Designing a minibinder for a PAD1/JAB1 superfamily protease

A phenylalanine on a loop, followed closely by two acidic residues, marks this site, which also takes in nearby helices. The target is a putative metal-dependent protease of the PAD1/JAB1 superfamily from Cyanophyceae, possibly just one domain of it, and the binder has 67 residues. All structures and binding changes here are computed, and none has been checked by measurement.

Target sequence: MQYLYTLDQDSIRELDDILSTDLVAKIYAQAHSSYPDECCGLLLKQGIRPCTNILNDLHKADPLTYPRNAAEGFVFSSEDALFLSKNINSDNPVKIIYHSHPDVGAYFSDEDKQNALFDGEPIYPVDHLVIDVQSSGVVCSKLFRFINGDYKLIAILPGNNDK

Starting binder: MKVKYELSPDGILKVDIDGKEKFTFDFKKGKANAAVFELDGRYYQLLVKLPKKTKVKIKVEPLPEVN

Computed backbone of the complex, before any changes:
């Protein structure tokens, strides 16, 4: 993988073991197919698990509790959340949680951080990939890692609009 | 729902929920600080933290579901 940015050159081997060109292409296809809704999923040591964003269903059923729709956020299905929980230290562990941001850029928002943390600590020891997706395709994606008390940008991956 | 816990001197947390679901957390790097479980037909999230060696924080909440 040719990264547009990496925080540390020593991390490139680690990232290349996880972020294959083929898996990233599948993630980008999911993000583009879900546009203008956010997609979500899991990148495992080997392979990906595309997940179901149930936020549209939650919004329709209870708009007072869930005022945002799937274009503005994501919520894993209970089955996907269970899979994540059971596969942190399995033979094929979850390494990255990914989701897309339609038309708003690949940043790790305060809401994303709040959902990833319990009392200021990550609930799972995983990185987060945010995909900047537009109607024409993926602009780029950004990988975030919890370092020294906050999520920091550790890599930028090229989109599929760079031809 | 009755949540019981025991924190060992070694910093290992054991959580028991209604005597039916049991979890162990060791707070080592690379370990989860959460678990998801199903109880009586509903999905829940258990969240734990050890901010200090003897002070634990525990939260159990239902996962979002369409009903």

Binder strands 4, 5 and 6 face the target loop containing F118, D119, E121 and I123, and the helix carrying S78, A81, L82 and S85. The binder's tail reaches target D57, L58, Y66 and V75. Every mutation is in the binder, and each candidate is compared with the template, the leading design at that point.

1. What is K31V/Y43S predicted to do to the interaction with the target? It loosens it greatly, and the template stays. In the starting design, binder K31 on a loop only grazes target N89 and P125, while binder Y43 on strand 5 rests against target S78 and L82. The candidate cannot be placed reliably, so its contacts are unknown. Losing a broad aromatic ring is a plausible cause, but this pair does not separate the two mutations.

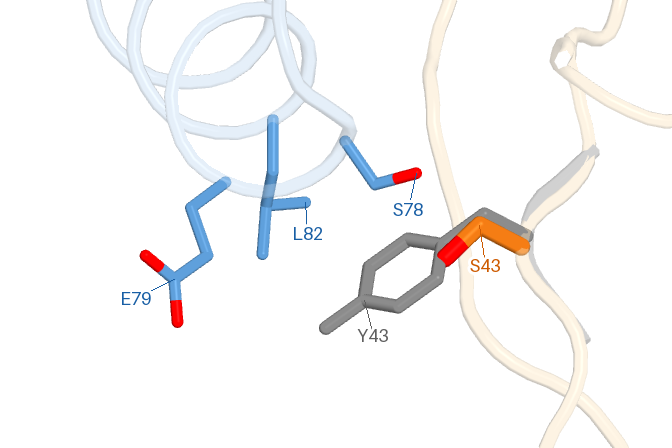
Y43S beside target S78, E79 and L82, with the old side chain gray, the new one orange and target residues blue, as in all the close-ups. These views use one predicted model apiece and draw its polar contacts as dashes; the discussion ignores those that don't recur across predictions.

2. Should we expect G30L/I58V to boost binding? No, expect a steep decline, so neither is kept. Binder G30, on a loop, brushes target N89 and P125, and binder I58, on strand 6, brushes target F118. Neither replacement holds a consistent contact. Binder K31 gains target N89, but binder A34 loses target I123 and binder L63 loses target S78. The loop may need glycine's flexibility, or the strand may need isoleucine's bulk.

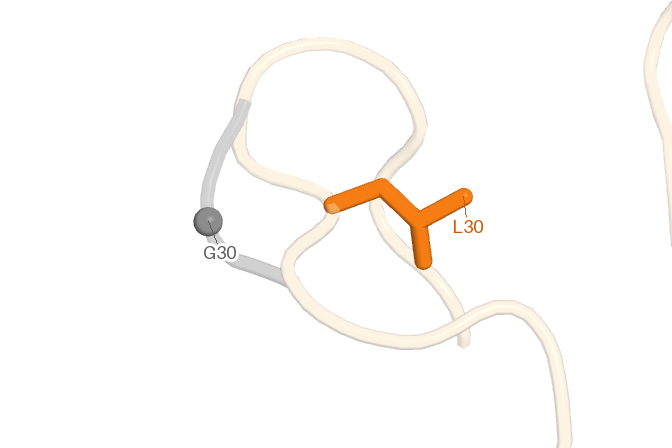
G30L, with the old binder superimposed on the new pose and no target residue near enough to be drawn.

3. Is predicted binding with G11E/K59R tighter, looser or the same? Tighter, and both mutations enter the template. Binder position 11, on strand 2, makes no lasting target contact with either side chain. On strand 6, R59 lies against target F118 as the lysine did, and binder K31 now meets target N89. Arginine's flat guanidinium group can suit an aromatic ring, but neither mutation can be credited separately.

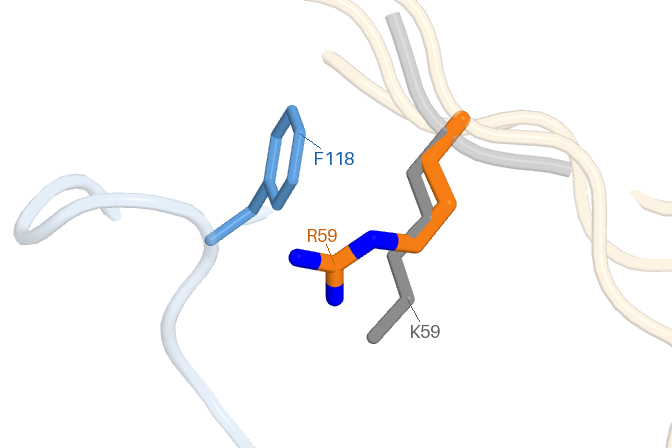
K59R beside target F118.

4. How does Y43E change the modelled interaction? It loosens it sharply and is discarded. Glutamate still reaches target S78 but gives up L82, and the binder's strand 4 loses contacts with target I123, including a backbone hydrogen bond from binder A34. A charged carboxylate is probably a poor substitute for a ring against leucine. This also makes Y43S a stronger suspect in candidate 1.

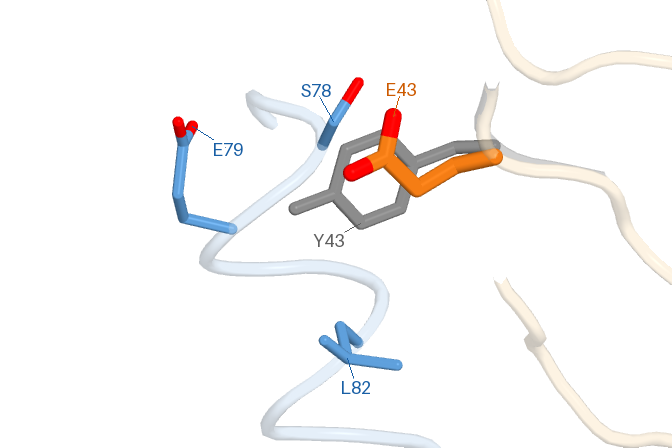
Y43E with target S78, E79 and L82.

5. Is K49R/V66H likely to improve binding? No, expect no real change, and the template stands. On binder strand 5, R49 keeps the lysine's contacts with target F118, D119 and E121 and its salt bridge to D119, though not the hydrogen bond to that residue's backbone. In the binder's tail, H66 retains target D57 but loses L58. These losses appear cheap, unless the two mutations offset each other.

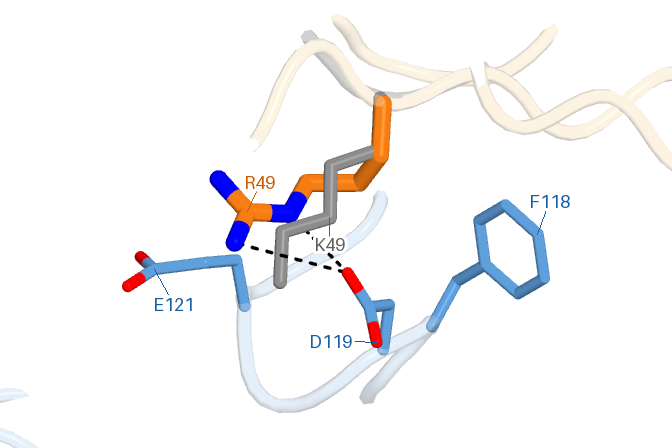
K49R with target F118, D119 and E121.

6. What is the computed verdict on V36T/P64M: tighter, looser or the same? Looser, so the pair is dropped. On binder strand 4, T36 keeps target A81, L82 and the backbone hydrogen bond with S85, but no longer sits snugly against S85. In the binder's tail, M64 retains only target Y66, where proline also meets L58 and V75. Binder A34 loses its backbone bond to target I123 too. Either a hydroxyl in a largely nonpolar spot or an ill-fitting methionine could be responsible.

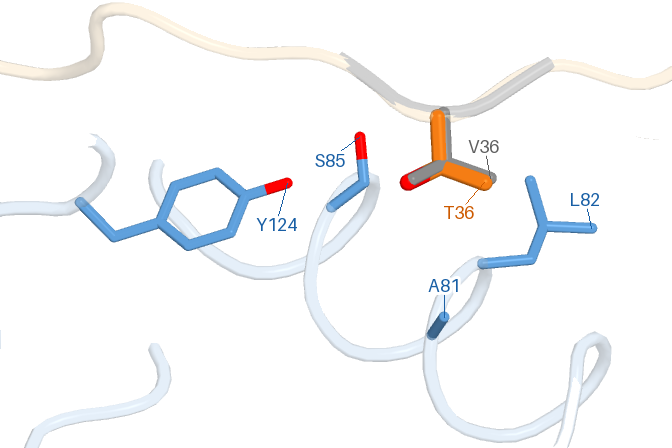
V36T with target A81, L82, S85 and Y124.

7. What effect is V48I predicted to have on the interaction? It loosens it, and valine stays. Binder position 48, on strand 5, only skims target F118 with either side chain, so the contacts do not explain the decline. Neighbors on a strand point in opposite directions, and the extra carbon may crowd the binder's own core.

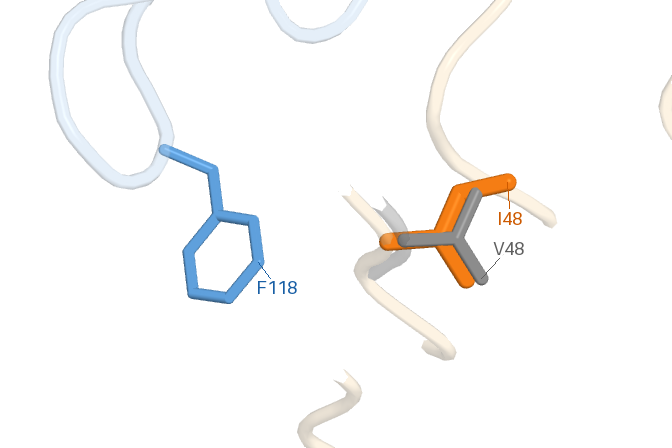
V48I near target F118.

8. Should we expect stronger binding from N33Q? Yes, a boost is likely, and this becomes the template. Binder N33, on strand 4, lies against target I123 and hydrogen-bonds to the backbones of target P122 and I123, whereas Q33 merely grazes I123. Meanwhile binder K31 leaves target N89, and both it and binder A32 settle against target E121. The gain may come from this reseating, which would outweigh the lost hydrogen bonds.

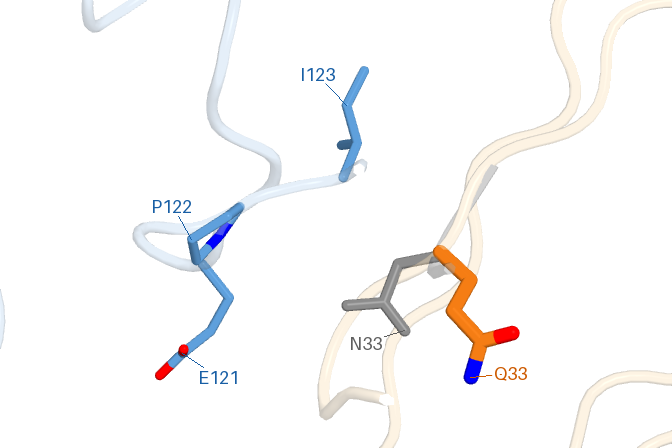
N33Q with target E121, P122 and I123.

9. Does L47V make predicted binding tighter, looser or no different? Looser, so leucine is retained. Binder L47, on strand 5, spans target F118 and I123, but valine reaches only F118. Both side chains are hydrophobic, so the likely problem is length: one carbon fewer leaves the target's isoleucine less well covered.

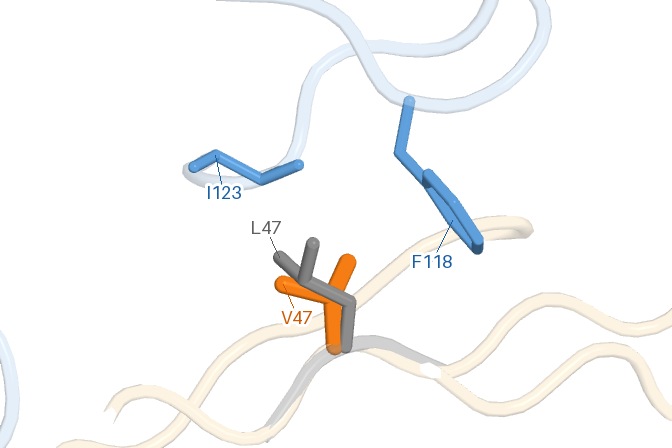
L47V with target F118 and I123.

10. What does P64A do to the modelled interaction? Nothing notable; it holds, and the template keeps proline. Alanine in the binder's tail still meets target L58 and Y66 and loses only V75. The proline ring therefore seems dispensable. Methionine at this position also loses L58, which may matter in candidate 6, although V36T remains an equally possible cause there.

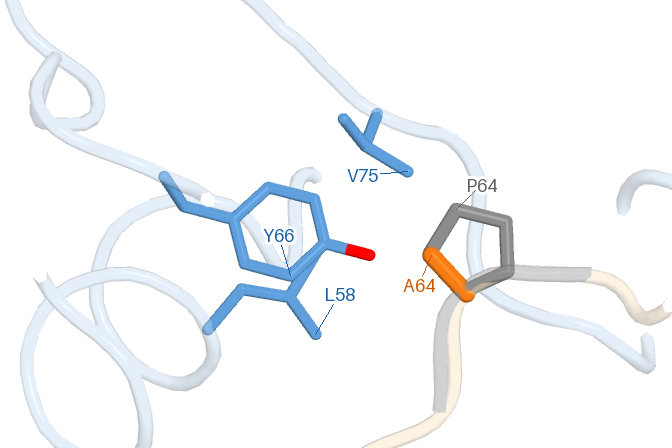
P64A with target L58, Y66 and V75.

11. Can we expect P51L to boost binding? Yes, a gain is likely, and leucine joins the template. Binder P51, on strand 5, has no persistent target contact, and L51 only brushes target D119. So faint a contact hardly explains the result. Proline lacks a backbone amide hydrogen and fits strands poorly, so replacing it may steady the strand that carries binder L47 and K49.

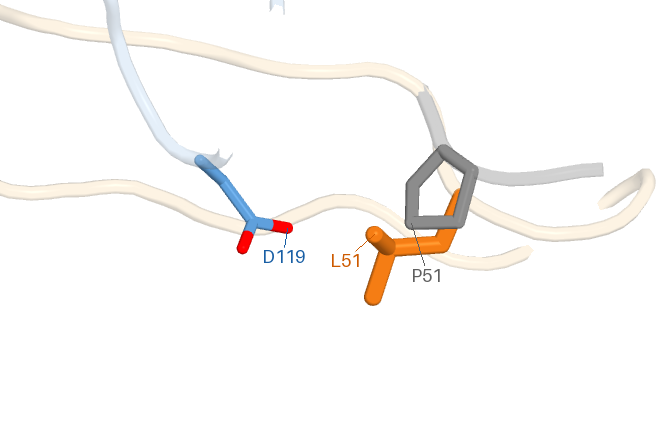
P51L near target D119.

12. What is the predicted verdict on binding with R59K? About the same, and arginine stays. Lysine on binder strand 6 lies against target F118 just as arginine does, presumably through its long hydrocarbon stem. This reversal suggests that the gain in candidate 3 owes something to G11E, but the template has changed since, and G11E is never tested alone.

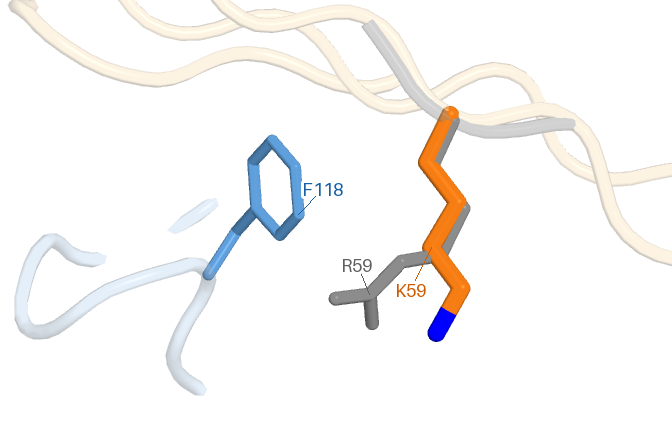
R59K beside target F118.

13. How is K31V predicted to affect the interaction? It holds, and the template is unchanged. Lysine and valine on this binder loop both touch target E121, so a positive charge seems unnecessary here despite the acidic neighbor. That points further toward Y43S as the cause of the large drop in candidate 1, though the templates differ.

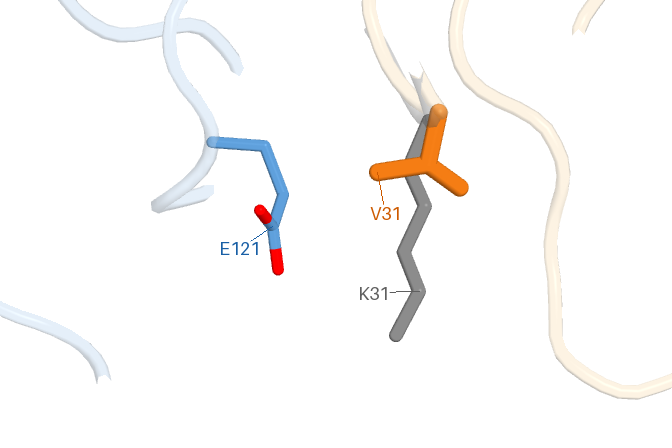
K31V beside target E121.

14. Should we expect a boost from K49R alone? No, expect no change, and lysine is kept. Binder R49 preserves the contacts with target F118, D119 and E121 and the hydrogen bond to the D119 backbone, while its salt bridge moves from D119 to E121. Binder K57 loses some contact with target D119. With two carboxylates in reach, either long basic side chain apparently serves.

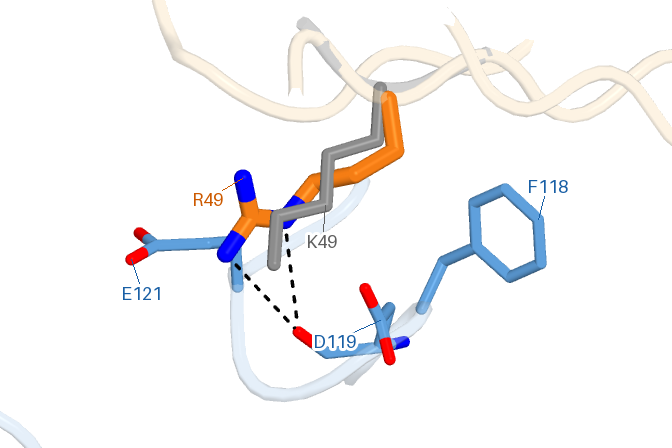
K49R among target F118, D119 and E121.

15. Is computed binding with R59Y tighter, looser or the same? The same, so the template stands. Tyrosine on binder strand 6 rests against target F118 in arginine's place, and binder K57 loses some contact with target D119. Since lysine, arginine and tyrosine fare alike, covering the target's ring seems to matter more here than charge.

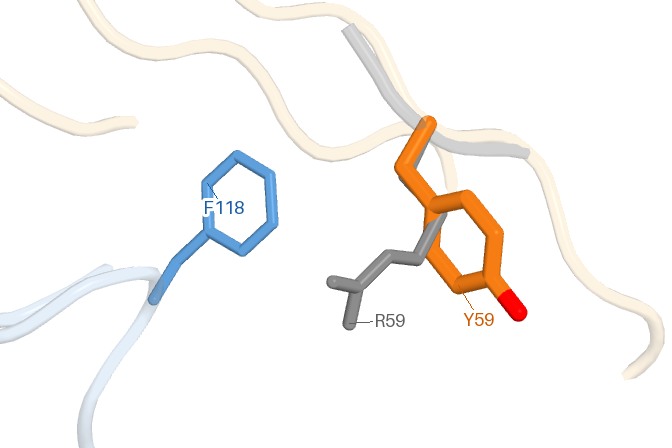
R59Y beside target F118.

16. What does A32K do to the predicted interaction? It loosens it greatly and is set aside. Binder A32, on strand 4, touches target E121. Lysine keeps that contact and adds a salt bridge to E121 and a hydrogen bond to the target's D119 backbone. However, binder K31 loses target E121, binder A34 loses target I123, and binder K49 loses target F118. The long side chain probably displaces its neighbors, costing more than its new bonds repay.

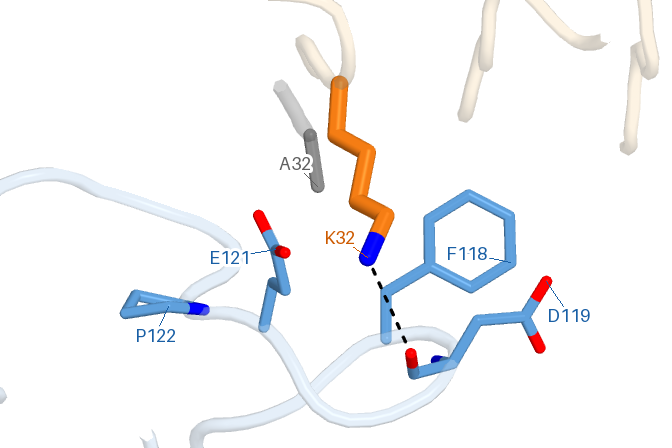
A32K with target F118, D119, E121 and P122.

17. Is A32L likely to strengthen binding? No, expect a decline, though a smaller one than with lysine, and alanine stays. Binder L32 keeps target E121 and gains F118, yet binder K31, A34 and K49 lose the same contacts as with A32K. Because a charged and a nonpolar side chain cause the same losses, size is the likely common problem.

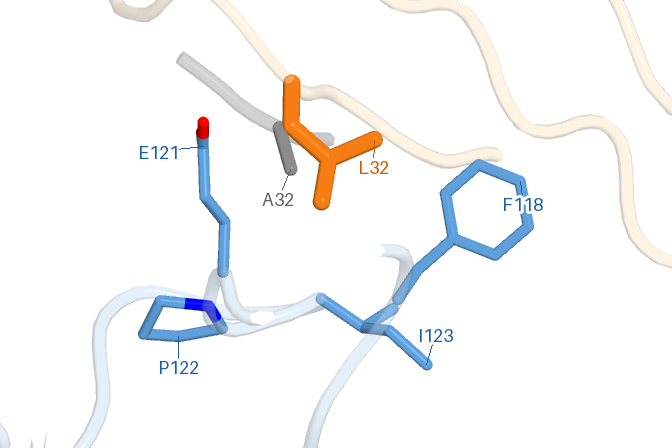
A32L with target F118, E121, P122 and I123.

The best design overall is candidate 11, which carries G11E/N33Q/P51L/K59R. It is predicted to bind far better than the starting design, and its interface is modelled with confidence.

Final binder: MKVKYELSPDEILKVDIDGKEKFTFDFKKGKAQAAVFELDGRYYQLLVKLLKKTKVKIRVEPLPEVN

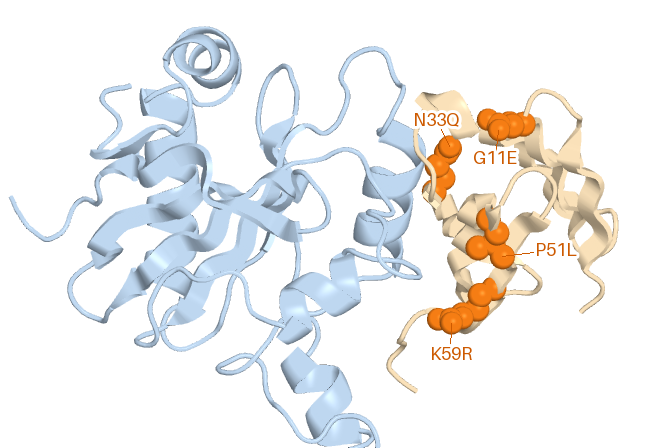
The whole final complex, with the target pale blue, the binder pale orange and the side chains that differ from the start as orange spheres.

The predictions favor a binder that covers two hydrophobic patches. On the target's loop, F118 and I123 call for the reach of leucine at binder position 47, with binder A34 close against target I123 and Y124 and bonded to the I123 backbone. On the target's helix, S78 and L82 favor tyrosine at binder position 43, next to binder V36 against target A81, L82 and S85. The acidic target residues D119 and E121 suit lysine or arginine at binder position 49, and binder K57 supplies another salt bridge to D119, though it is never varied.

Elsewhere in the binder, the predictions favor a small residue at 32, glutamine over asparagine at 33, valine over isoleucine at 48 and leucine over proline at 51. Position 59 accepts lysine, arginine or tyrosine against target F118, while 31 tolerates valine and 64 alanine. They argue against trading the ring at 43 for an acidic or small polar side chain, shortening 47, enlarging 32 even to gain a salt bridge, and the pairs G30L/I58V and V36T/P64M.